User: The target is a peptidase S1 domain-containing protein from Actinomycetes.

Target sequence: MRSASPFGTPGVQRTARPTVGAARVGAVFSDNGSGGHFCTASIVDSPGDSVILTAAHCVHGGKGGHESTDLMFVPGYRDGDAPYGEWPITHVVVDKRWVRHSDPNYDVAFADVATVHGRRVGDVFGGNKLGYDRGYRLRVQITGYPASTEQPITCGNDTTRFSAGQLRIECTGFPGGTSGSPWVTDLDRETHIGTVVGVIGGYQTGGATPDVSYSPYFGNGVLDLYRTAVRDEQH

Starting binder: MKKYTKKELLKIKRKVLSKEPKGILQIFHSPEGKVEVEGSILKLYIKKEVLEKNPYIQEVVKELKEILGDDNFEVIVLD

Predicted starting complex, target first:
Amino acid sequence: MRSASPFGTPGVQRTARPTVGAARVGAVFSDNGSGGHFCTASIVDSPGDSVILTAAHCVHGGKGGHESTDLMFVPGYRDGDAPYGEWPITHVVVDKRWVRHSDPNYDVAFADVATVHGRRVGDVFGGNKLGYDRGYRLRVQITGYPASTEQPITCGNDTTRFSAGQLRIECTGFPGGTSGSPWVTDLDRETHIGTVVGVIGGYQTGGATPDVSYSPYFGNGVLDLYRTAVRDEQH
Amino acid sequence: MKKYTKKELLKIKRKVLSKEPKGILQIFHSPEGKVEVEGSILKLYIKKEVLEKNPYIQEVVKELKEILGDDNFEVIVLD
């Protein structure tokens, strides 16, 4: 039996269309005067409809670092517009292994966002379902926000195992700002809801080049972080 | 001394920073660093340990100095 090549054909990014699926992915901004968006996050299904997912390095500096403050999630951001509002990040959930050691296997974070005008962020679109223990070879779609542009990009490809704690994907054109981009599998063609099984993060904070990205493997540790975020939501 | 607007300086900053590994941008959106514009001067505030130990931040500083020159660019080290 011949094995598949682990490096197959790279996926090539394209501008994401303003679909419901792309709108649950958003740009992350800070309000500290530094300007521009710097990370990507996405809405995850939760009982309180207020949980988002990103990379830990987007919200916490790791060993010797601190939690970021004054962060805003902007779902469906495009060309300077926030068509679905701006959502303050009020609480972040980061694993102590990231906080203490910058452990790349725990470069993943959940966060709660504030209610805005009586709405919860999940009320607008719903979120992707959290997937865990799904294996290392998955067909995923990744959508994220390059810091150098004002529109999201998207790419589909197969993942491979980089290590026990890390997935790898070849998608060209994913530079700085795409940290936290969700890796979505099993996308339902009618609802546009999928299962998120990774984020750009982990090894080399998600990758040293735009052509290769990494994700922490979503196992029980990630599920525990999600459960903490759900408990902290406070309906 | 060349005159820049705040918008121009922040655009230059974004272009330089977006070339680096995916995680570098967050430093300037965290307690470890900050970007400010005062007049026509782009100022990077960076914790001492980060500046000394992070080669990607060192490359960012070098490139911004090359583009803007000493008159329009300053690094401020935080303790």

Expert: All structures and binding outcomes here are predictions, with no experimental measurements behind them.

User: What does E20K, in a binder loop, do?

Expert: E20K is predicted to bind better and enters the working design. Glu20 only grazes the target's Gly176, and Lys20 only grazes its Ala208. The binder's Lys22 gains contact with target Gly176 but loses a backbone hydrogen bond to target Ser179. These shifts don't clearly explain the gain.

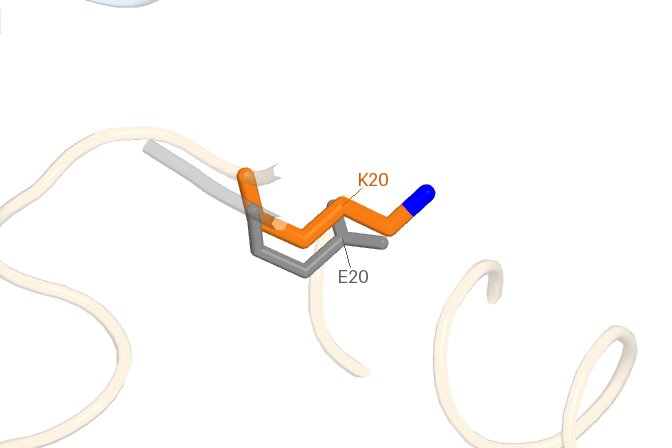
E20K is shown with the old side chain gray and the new one orange; target residues, otherwise blue, are too distant to be drawn. The close-ups each come from a single predicted structure, whose polar contacts are dashed; the discussion ignores those that don't recur across predictions.

User: What about G23N in the same loop?

Expert: Predicted binding is weaker, so Gly23 stays. Its backbone hydrogen bond to the target's Thr205 gives way to asparagine resting against target His57 and Thr205. The binder's Lys22 also loses contacts with target Phe174, Gly176 and Gly207, suggesting that the added bulk unsettles it.

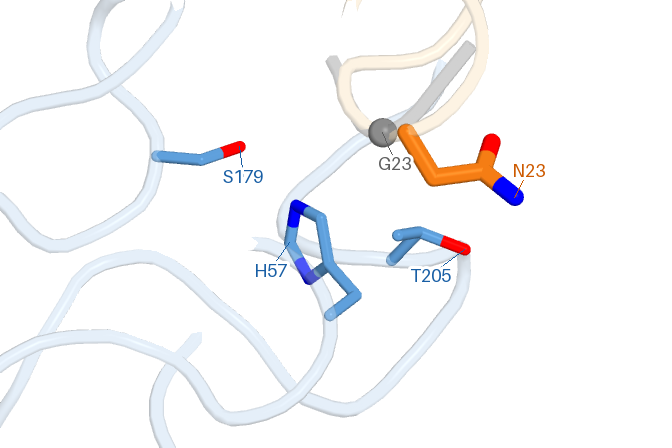
G23N is shown with target His57, Ser179 and Thr205.

User: And L25A, in the binder's second helix?

Expert: Predicted affinity is about the same, and Leu25 is retained. Leucine lies against the target's Phe38 and Gly176, while alanine just brushes Phe38. The binder's Lys22 regains its backbone bond to target Ser179, which may offset the lost packing.

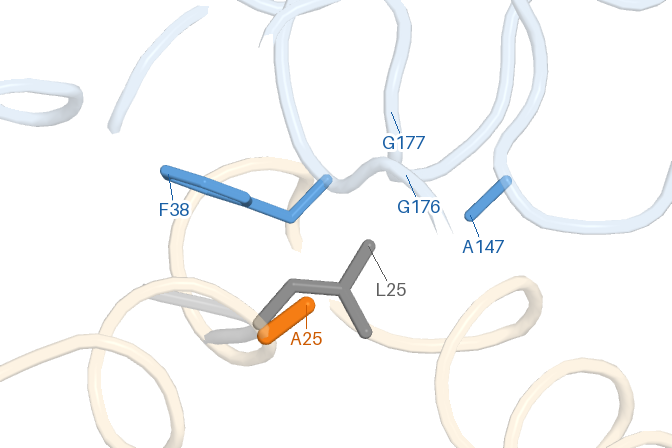
L25A appears beside target Phe38, Ala147 and Gly176.

User: How does the loop substitution E32D fare?

Expert: It makes little predicted difference and is not adopted. Glu32 skims the target's Gly64, Gly65 and His66, whereas the shorter aspartate nestles against His66 and hydrogen-bonds to it. This and other gains may be cancelled by the binder's Lys22 losing contacts with target Phe174, Val212 and Ser213.

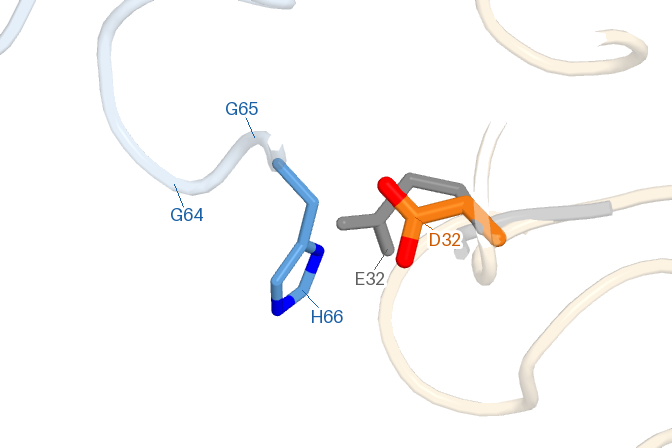
E32D is drawn with target Gly64, Gly65 and His66.

User: What happens with H29Q, in the second helix?

Expert: Predicted affinity decreases sharply, so His29 remains. Histidine hydrogen-bonds to the target's Ser30 and leans on its Phe38. Glutamine can also form hydrogen bonds but lacks the flat ring, which may be the problem. The variant cannot be placed reliably, so its contacts are unknown.

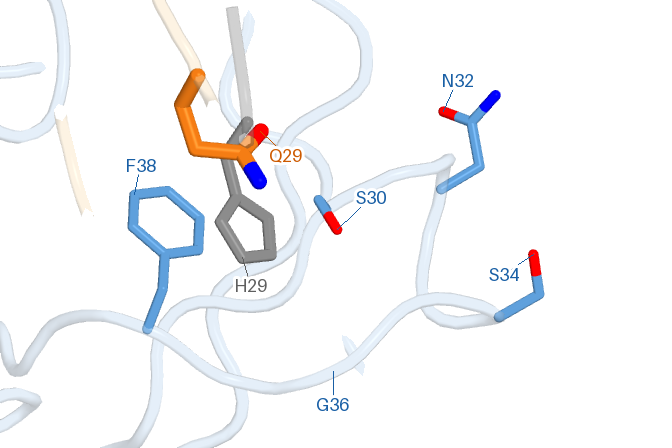
H29Q is shown among target Ser30, Ser34 and Phe38.

User: What does K22N do in the loop before that helix?

Expert: It underperforms in silico and is dropped. Lys22 extends along the target's Phe174, Ile200 and Gly206, hydrogen-bonding to Ser213 and the backbones of Phe174, Thr209 and Val212. Asparagine instead meets target His57, Ser179 and Thr205, and seems too short to reach lysine's partners. The binder's Pro21 also leaves target Ala208, and new contacts farther along the binder apparently don't compensate.

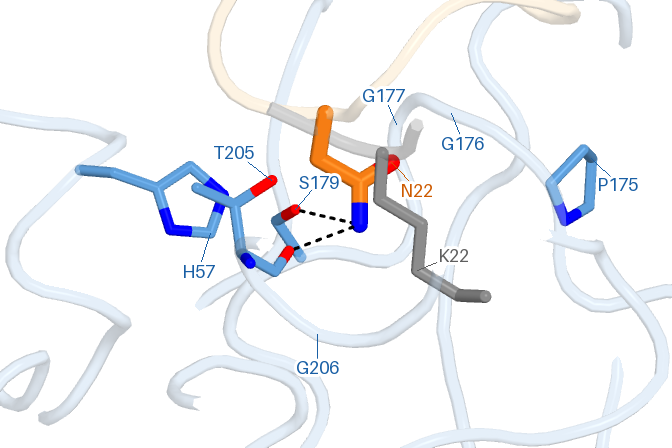
K22N appears with target His57, Ser179 and Thr205.

User: And K22F?

Expert: K22F is predicted to bind far worse, and Lys22 stays. No dependable bound arrangement emerges. Phenylalanine offers a nonpolar surface, but its ring cannot replace the hydrogen bonds of lysine's amino group, a likely reason for the loss.

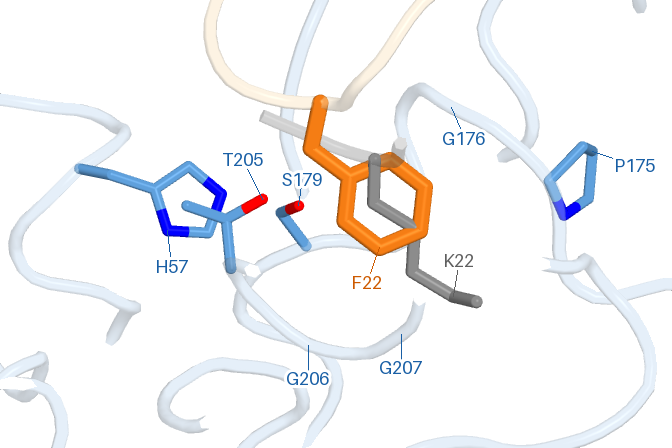
K22F is drawn with target His57, Pro175, Ser179 and Gly207.

User: How about G23S, next door?

Expert: It is expected to hurt greatly, so Gly23 is kept. Serine touches the target's His57 and hydrogen-bonds to its Thr205, but the binder's Lys22 loses contacts with target Phe174, Gly207 and Val212. Since serine fares worse than the larger asparagine, size alone is no explanation. The loop may need glycine's backbone freedom to seat the lysine.

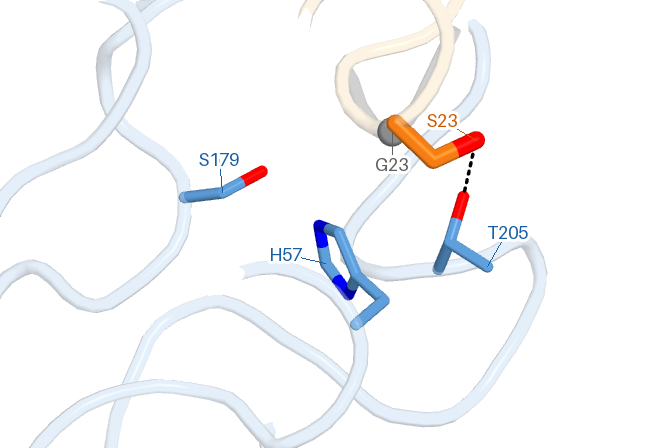
G23S is shown beside target His57, Ser179 and Thr205.

User: What comes of Q26L, in the second helix?

Expert: Predicted binding is much weaker, and the working design is unchanged. Gln26 sits against the target's His57 and Cys58 and hydrogen-bonds to its Ser68. Leucine's branched shape may fit poorly, though the modelled complex is too uncertain to tell.

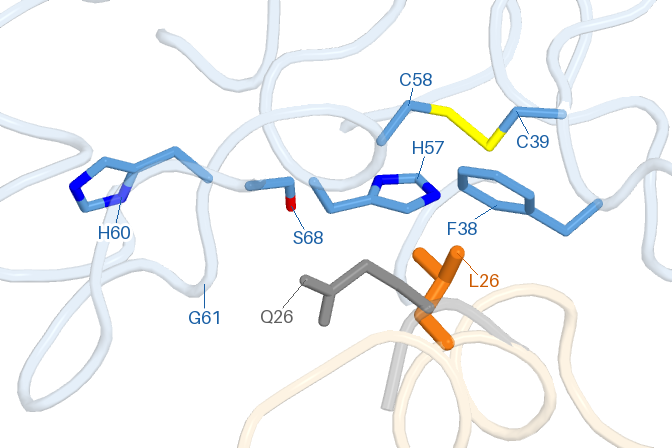
Q26L appears with target Phe38, His57, Cys58 and Ser68.

User: Back in the loop, what about K22I?

Expert: K22I underperforms badly in silico and is set aside, with no trustworthy placement on the target. Isoleucine is short, branched and nonpolar, so it probably lacks both the reach and the hydrogen bonding of Lys22.

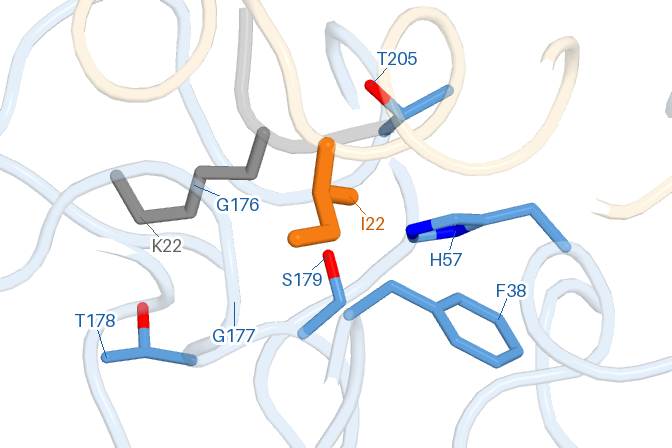
K22I is laid onto the earlier design's pose, with target His57, Gly176 and Ser179.

User: And K22Y?

Expert: Predicted affinity decreases steeply, so lysine remains. Tyrosine has length and a hydroxyl, but a rigid, neutral ring is presumably a poor stand-in for a flexible chain with a charged tip. How this variant would sit is unresolved.

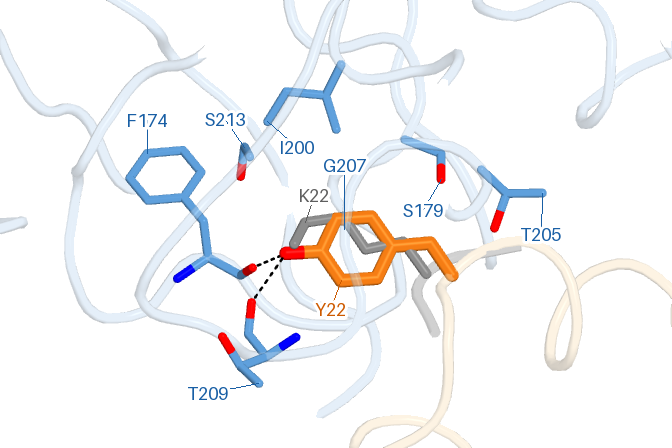
K22Y is drawn among target Phe174, Ile200, Thr209 and Ser213.

User: What does H29L do in the second helix?

Expert: It is predicted to bind much worse and is not kept. There is no reliable model of its contacts, but leucine cannot make histidine's hydrogen bond to the target's Ser30. Together with H29Q, this step suggests that the site favors ring shape and polarity combined.

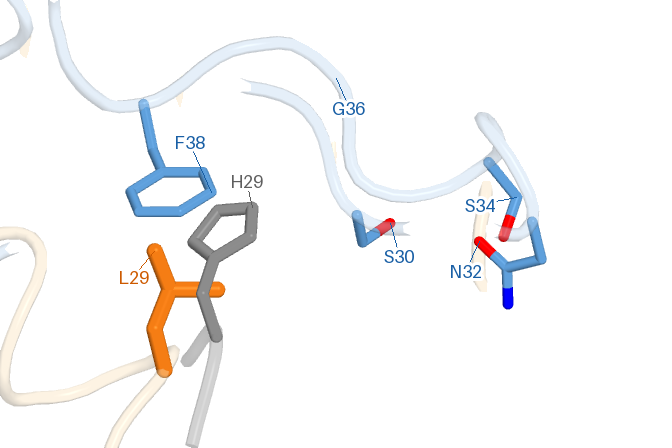
H29L is shown with target Ser30, Asn32 and Phe38.

User: How does Q26P fare in that helix?

Expert: Q26P is predicted to bind far better and joins E20K in the working design. Proline gives up glutamine's contacts with the target's Ser68 and Cys58, and fits against its Phe38, Cys39 and His57. The binder's Lys22 regains its backbone bond to target Ser179, and binder His29 now touches target Ser34, although some packing against target Gly176 is lost.

Leucine is also nonpolar and also cannot bond to target Ser68, yet has the opposite outcome. The gain therefore probably comes from proline's compact ring or its restraint of the backbone, which can suit the first turn of a helix.

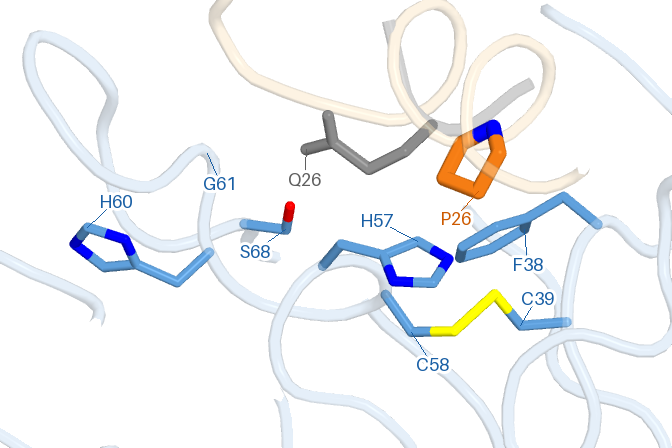
Q26P appears with target Phe38, Cys39, His57 and Ser68.

User: What about K53E, in the third helix?

Expert: Predicted binding is essentially unchanged, and Lys53 stays. Neither residue keeps any contact with the target, which probably explains why reversing the charge matters so little.

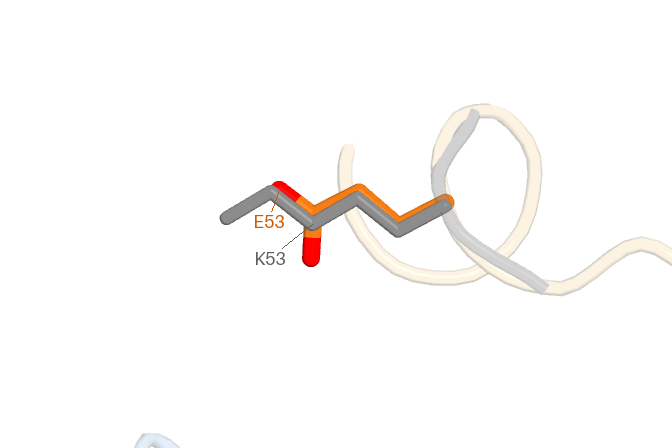
K53E is shown with no target residue near enough to draw.

User: And K13F, in the first helix?

Expert: It performs about equally in silico and is not carried forward. Lys13 hydrogen-bonds to the backbone of the target's Ser34 and Gly35, while phenylalanine makes no lasting contact. The binder's Phe28 and His29 also lose contacts with target Ser34, so these interactions seem dispensable.

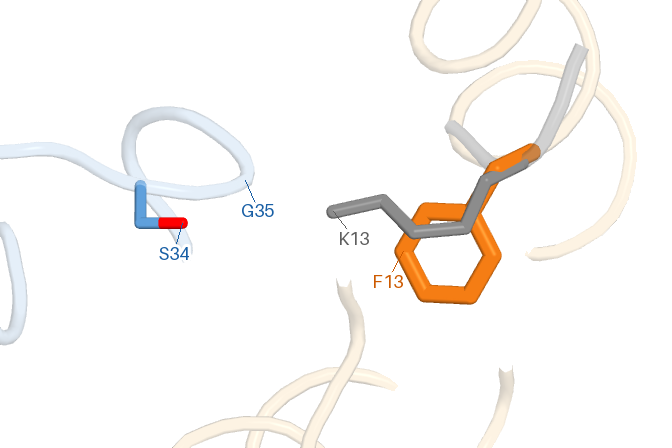
K13F is drawn beside target Ser34 and Gly35.

User: What does the loop substitution P21M do?

Expert: It is expected to hurt severely, so Pro21 remains. Proline rests on the target's Ala208, whereas the methionine variant has no convincing bound position. Proline's rigidity may hold the loop in a shape that presents the binder's Lys22.

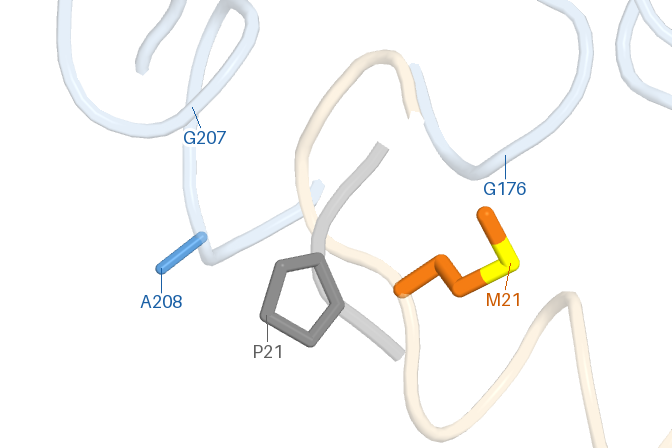
P21M is laid onto the earlier design's pose, with target Gly176, Gly207 and Ala208.

User: How about R14N, in the first helix?

Expert: Predicted affinity holds roughly steady, and Arg14 is retained. Arginine only brushes the target's Ala147 and Glu150, and asparagine only its Ala147. The starting design's salt bridge to target Glu150 has already faded in the working design, so there seems little to lose. The binder's Val35 sheds a backbone bond to target Ser34 without evident cost.

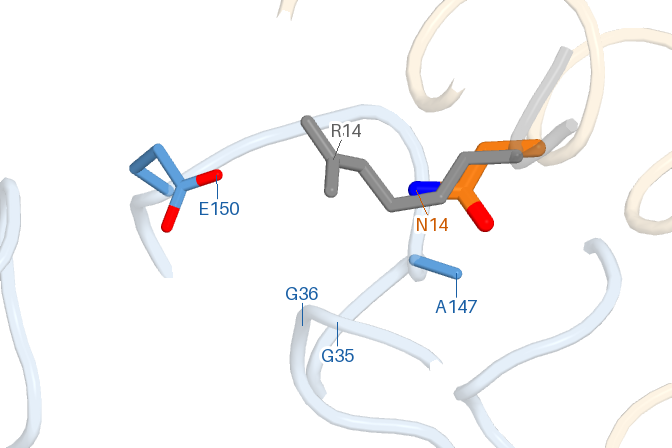
R14N appears with target Gly35, Ala147 and Glu150.

User: Which design is best overall?

Expert: The one carrying E20K and Q26P, which is predicted to bind far better than the start and has a confidently modelled interface.

Final sequence: MKKYTKKELLKIKRKVLSKKPKGILPIFHSPEGKVEVEGSILKLYIKKEVLEKNPYIQEVVKELKEILGDDNFEVIVLD

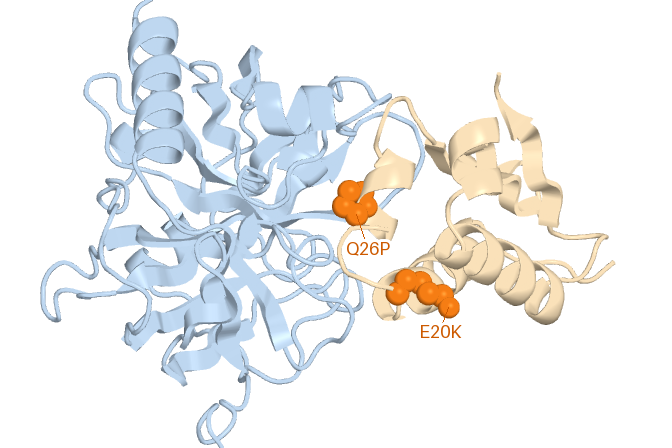
The final complex shows the target in pale blue and the binder in pale orange, with the E20K and Q26P side chains as orange spheres.

User: What does this target want from a binder?

Expert: The predictions favor a long, positively charged lysine at binder position 22, reaching the target's Ser213 and the backbones of its Phe174, Thr209 and Val212. They favor flanking it with rigid Pro21 and side-chain-free Gly23, and prefer lysine to glutamate at position 20 for unclear reasons. In the second helix, they favor compact Pro26 against target Phe38, Cys39 and His57, and the polar ring of His29 against target Ser30 and Phe38.

In the binder, they argue against short, nonpolar or aromatic replacements at 22, even a small side chain at 23, methionine at 21, leucine at 26, and glutamine or leucine at 29. Positions 13, 14, 25, 32 and 53 each tolerate the one substitution tried. New local contacts are not expected to help when they come at the expense of Lys22's fit.